The target was ribosomal protein L24 from Microsporidia, or possibly one domain of it, and the binder was an antibody Fv. The site combined two helical stretches of the target with neighbouring strands and loops.

Target sequence: MKLNTSISSSRRKQRKKHFNAKSTDLTKQMTAPLSKALKEEIGIKRIPVRPNDIVLVRVGKYKKTEGKVVKVNRIARKICVEGVSITKKDGAVRYLGVHPSNLSIVRLSMEYDRNKVIEKIKGQ

Starting Fv: VH: QVQLVQSGAEVKKPGASVKVSCRASGYSIRDYFVHWVRQAPGQGLEWMGWSWGLVGRANYTQKFQGRVTLTTDTSINTAYMELSRLRPDDTAVYYCARTEYISPSDVGFDPWGQGTLVTVSS VL: QSVLTQPPSASGSPGQSVTISCTGTSNLMGKYNYVSWYQHHPGKAPKLMIYEDSKRPSGVPDRFSGSKSGNTASLTVSGLQAEDEADYYCNSYNPGIGVVFGGGTKLTVL

Binding was never measured; every structure and outcome here came from a predictive model. Residues are numbered sequentially along each chain, and those labelled heavy or light belong to the antibody. Initially, heavy Trp52 lay against target Ile42, Met110 and Ile118, and heavy Trp50 against Glu41, while light Lys31 formed a salt bridge with target Glu82. Each variant was compared with the parent sequence, the best design up to that point.

The first variant changed heavy aspartate 31 to glutamate, leucine 54 to glutamate and serine 103 to arginine. Asp31 had grazed target Asn115, Leu54 had rested on Asn115, Ile118 and Glu119, and Ser103 had touched Met110 and hydrogen-bonded to the Leu108 backbone. The combination was predicted to be strongly deleterious. No reliable pose emerged, perhaps partly because Glu54 brought negative charge near target Glu119.

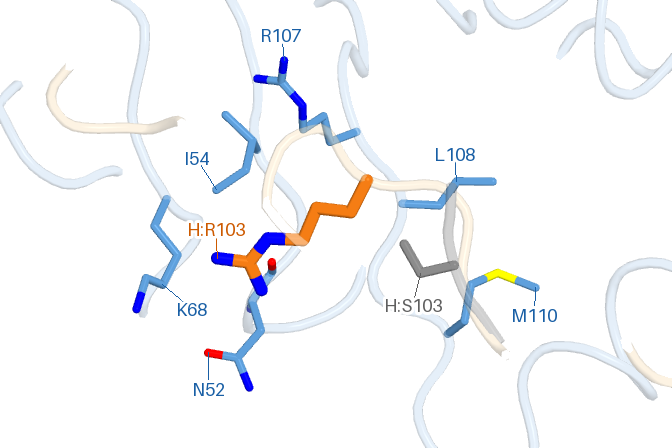
Heavy serine 103 to arginine, overlaid on the parent pose near target Arg107, Leu108 and Met110, with the old side chain gray, the new one orange and target residues blue. Each close-up shows one of several predicted models, with close polar atoms joined by dashes; some don't hold up in repeat predictions, and the text doesn't count them.

The second variant combined heavy aspartate 31 to asparagine with light tyrosine 32 to isoleucine and proline 95 to asparagine. Asp31 and Pro95 had been marginal contacts, but Tyr32 had covered target Ile54 and Glu66 to Lys68, with hydrogen bonds to Lys68, Glu82 and Arg107. By the model, this variant was far less likely to bind. Its placement was uncertain, plausibly because isoleucine lacks tyrosine's broad ring and hydroxyl.

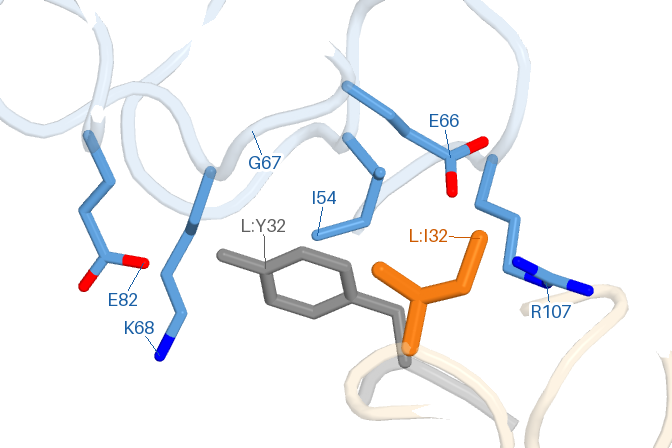
Light tyrosine 32 to isoleucine, overlaid on the parent pose beside target Ile54, Lys68 and Glu82.

Heavy arginine 30 to asparagine, arginine 57 to tyrosine and serine 103 to arginine came next. Arg30 had paired with target Glu119, Arg57 had hydrogen-bonded to the Glu40 and Glu41 backbone, and Ser103 to that of Leu108. The variant underperformed badly in silico and had no dependable pose. Removing positive charges from these acidic surroundings may have contributed.

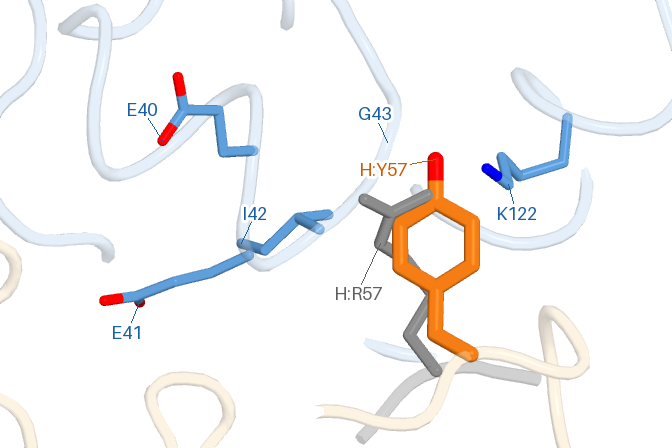
Heavy arginine 57 to tyrosine near target Glu40, Glu41 and Lys122.

Another variant changed heavy isoleucine 102 to methionine and serine 105 to aspartate, residues that had contacted target Asn115 and brushed Arg107, respectively. The pair was expected to reduce affinity sharply. The model could not place the antibody confidently, which such modest contacts did not explain.

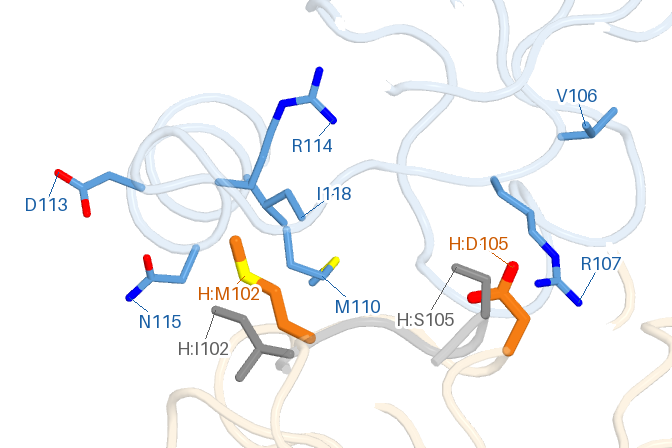
Heavy isoleucine 102 to methionine and serine 105 to aspartate near target Arg107 and Asn115.

Heavy isoleucine 102 to proline and aspartate 106 to asparagine were then combined with light tyrosine 93 to histidine. Ile102 had leaned on target Asn115, Asp106 had no stable partner, and Tyr93 had hydrogen-bonded to Glu41. This set was predicted to be beneficial and became the parent sequence. His93 hydrogen-bonded to target Arg107, while Pro102 grazed Arg107 and Leu108. The new bonding or a stiffer heavy CDR3 could have helped, though neither was tested alone.

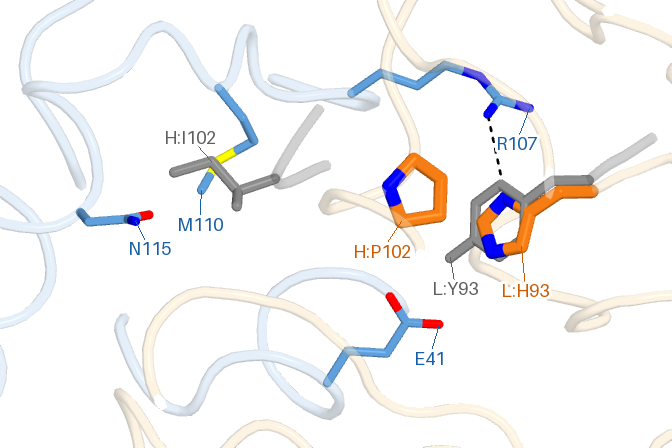
Light tyrosine 93 to histidine and heavy isoleucine 102 to proline, with target Glu41, Arg107 and Asn115.

The next variant paired heavy arginine 57 to methionine with light tyrosine 32 to arginine. Arg57 had bonded to the target backbone at Glu40 and Glu41, and Tyr32 had covered Ile54 and bonded to Glu82. Binding became much less likely, by the model, and no pose was trustworthy. Methionine cannot reproduce arginine's hydrogen bonds, and Arg32 may have been repelled by target Lys68 and Arg107.

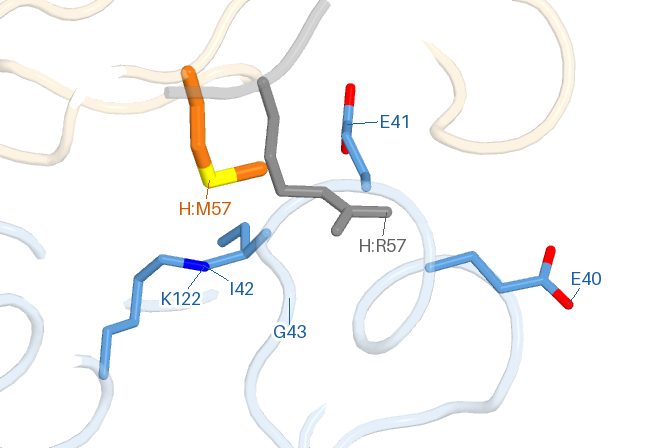
Heavy arginine 57 to methionine beside target Glu40 to Gly43.

Heavy threonine 99 to serine and valine 107 to alanine, both at positions without steady target contacts, accompanied light proline 95 to isoleucine, where proline had rested on target Arg107. The variant underperformed in silico. Ile95 reached target Ala37, Leu38 and Glu41, so its contacts did not explain the decline; altered loop conformations might have.

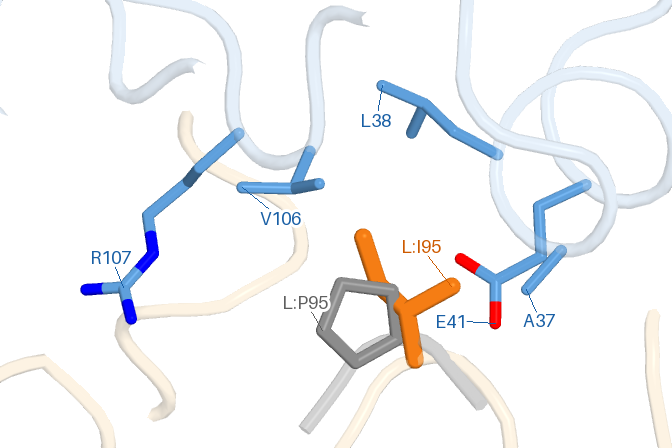
Light proline 95 to isoleucine near target Ala37, Leu38, Glu41 and Arg107.

Heavy threonine 99 to serine was tried again, now with heavy phenylalanine 109 to leucine. Neither original residue had consistently touched the target. The pair was expected to enhance affinity and was carried forward. Both positions remained out of contact, but light His93 gained a hydrogen bond to target Glu41, light Pro95 reached Ala37, and heavy Arg57 lost its bond to the Glu41 backbone. This suggested an indirect effect through loop packing.

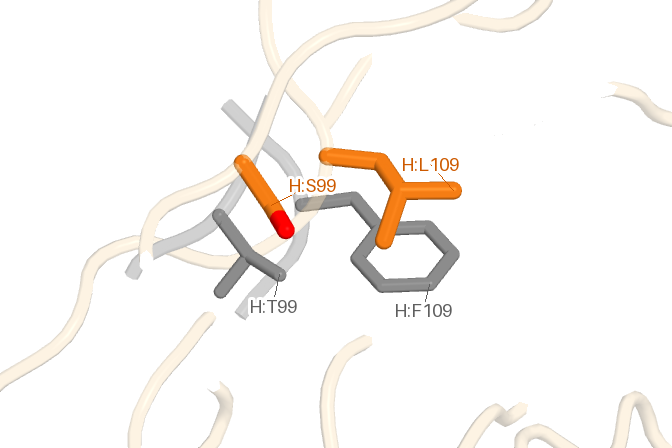
Heavy threonine 99 to serine and phenylalanine 109 to leucine, with no target residue near enough to show.

Heavy aspartate 31 to leucine and serine 103 to asparagine altered residues that had only skimmed the target, at Asn115 and at Leu108 and Met110, respectively. The predicted effect was severely deleterious. Although the Leu31 backbone bonded to Asn115, the pose shifted and heavy Tyr101 lost its contact with target Leu38 and its hydrogen bond to Glu41, probably a costly exchange.

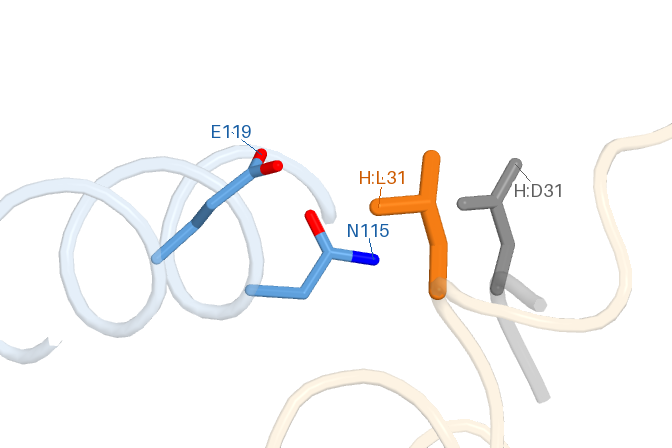
Heavy aspartate 31 to leucine near target Asn115 and Glu119.

A further variant combined heavy leucine 54 to valine with light tyrosine 32 to valine and proline 95 to alanine. Leu54 had lain against target Asn115 and Glu119, Tyr32 against Ile54, Glu66 and Gly67, and Pro95 against Ala37, Leu38 and Glu41. A large reduction in affinity was expected. No convincing pose remained, possibly because the smaller side chains left these surfaces uncovered.

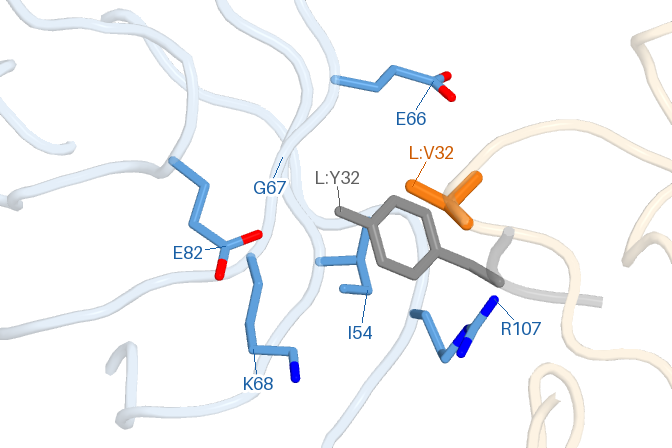
Light tyrosine 32 to valine beside target Ile54, Glu66, Gly67 and Glu82.

Heavy leucine 54 to asparagine was then joined by light asparagine 94 to glutamate and proline 95 to lysine. Asn94 had grazed target Glu41 and Arg107, while Leu54 and Pro95 had rested on the helices. This variant fell far below the parent sequence in silico, with no settled pose. Replacing nonpolar packing residues with polar ones was a plausible cause.

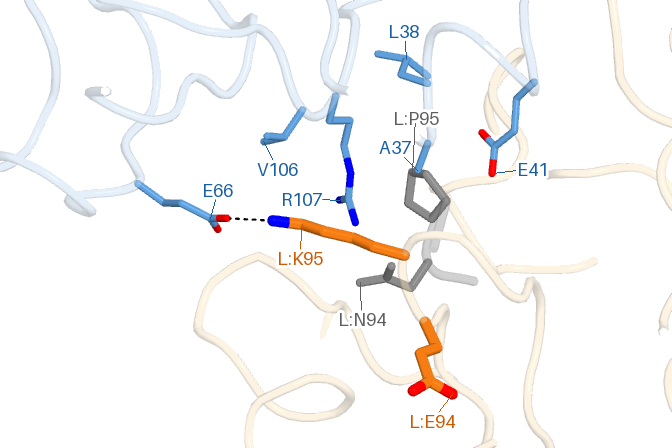
Light proline 95 to lysine and asparagine 94 to glutamate near target Leu38, Glu41 and Arg107.

Heavy aspartate 31 to leucine returned alongside heavy serine 105 to leucine; the original residues had brushed target Asn115 and Glu111. The model made binding far less likely. Leu31 still grazed Asn115 and Leu105 found no partner, while heavy Tyr101 lost target Leu38, Glu41 and Ile42, again suggesting that its seating mattered.

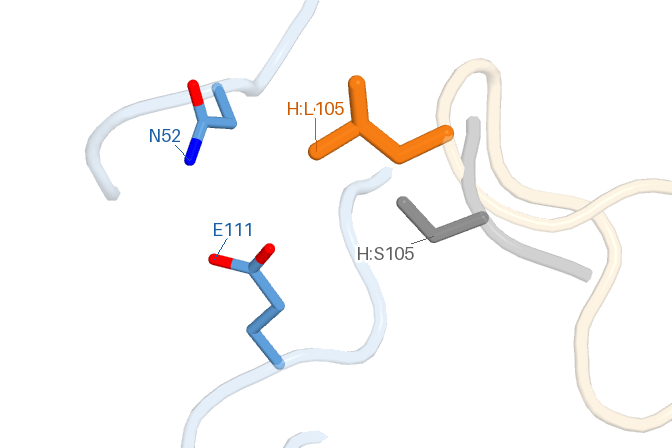
Heavy serine 105 to leucine near target Asn52 and Glu111.

Heavy aspartate 31 to tryptophan and arginine 57 to lysine were combined with light asparagine 94 to serine. Asp31 and Asn94 had been peripheral, whereas Arg57 had bonded to the target Glu40 backbone and touched Ile42 and Gly43. The mutations were predicted to be highly deleterious. Trp31 contacted Asn115 and Lys116, but Lys57 kept only Gly43, and light Pro95 lost Leu38 and Glu41. Positive charge alone may not have substituted for arginine's hydrogen bonding.

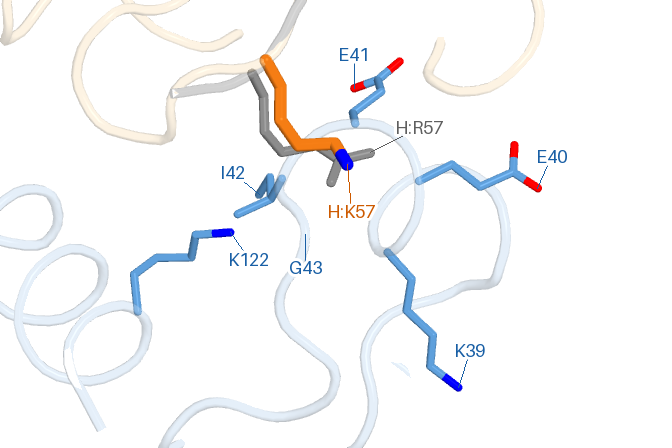
Heavy arginine 57 to lysine near target Glu40, Ile42 and Gly43.

Heavy arginine 30 to histidine, serine 103 to glycine and serine 105 to asparagine were introduced together. Arg30 had formed a salt bridge with target Glu119, and the serines had skimmed Leu108, Met110 and Glu111. The variant outperformed the parent sequence in silico and replaced it. His30 hydrogen-bonded to Glu119, Gly103 and Asn105 made no lasting contact, and heavy Leu54 regained Ile118. Glycine may have eased the loop's fit, but the contributions could not be separated.

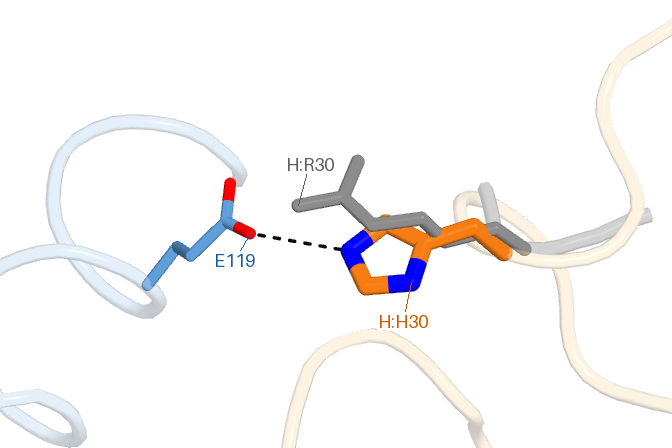
Heavy arginine 30 to histidine beside target Glu119.

This was the best design overall, with a confidently modelled interface, and was predicted to be far more likely to bind than the starting Fv. It carried heavy His30, Ser99, Pro102, Gly103, Asn105, Asn106 and Leu109, and light His93.

Final Fv: VH: QVQLVQSGAEVKKPGASVKVSCRASGYSIHDYFVHWVRQAPGQGLEWMGWSWGLVGRANYTQKFQGRVTLTTDTSINTAYMELSRLRPDDTAVYYCARSEYPGPNNVGLDPWGQGTLVTVSS VL: QSVLTQPPSASGSPGQSVTISCTGTSNLMGKYNYVSWYQHHPGKAPKLMIYEDSKRPSGVPDRFSGSKSGNTASLTVSGLQAEDEADYYCNSHNPGIGVVFGGGTKLTVL

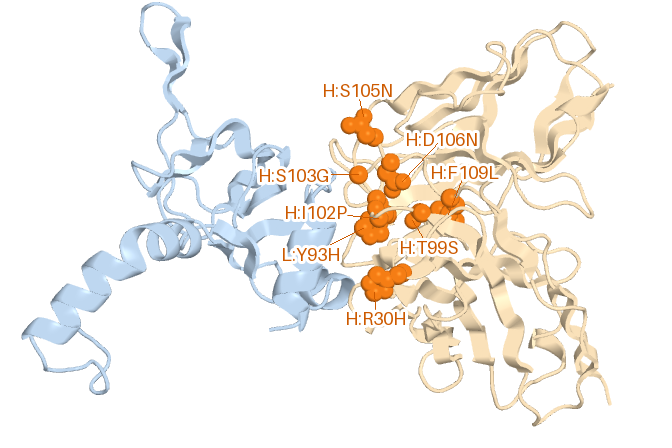
The final complex, with the target pale blue, the antibody pale orange and side chains differing from the start as orange spheres.

The predictions favored aromatic residues at heavy 52 and 101 over the target's hydrophobic patch of Leu38, Ile42, Met110 and Ile118, flanked by nonpolar heavy Leu54 and light Pro95, with light Tyr32 against Ile54 and Arg107. They also favored hydrogen-bond donors or positive charges facing the target's glutamates: heavy Arg57 at Glu40, heavy Tyr101 and light His93 at Glu41, light Lys31 at Glu82, and heavy His30 at Glu119. Changes in heavy CDR3 residues making little contact accompanied every predicted gain, but also several losses. The model disfavored variants that displaced heavy Tyr101, enlarged heavy 103, or replaced heavy Asp31, Leu54 or Arg57 or light Tyr32 or Pro95, although each of these mutations was tested only in combination.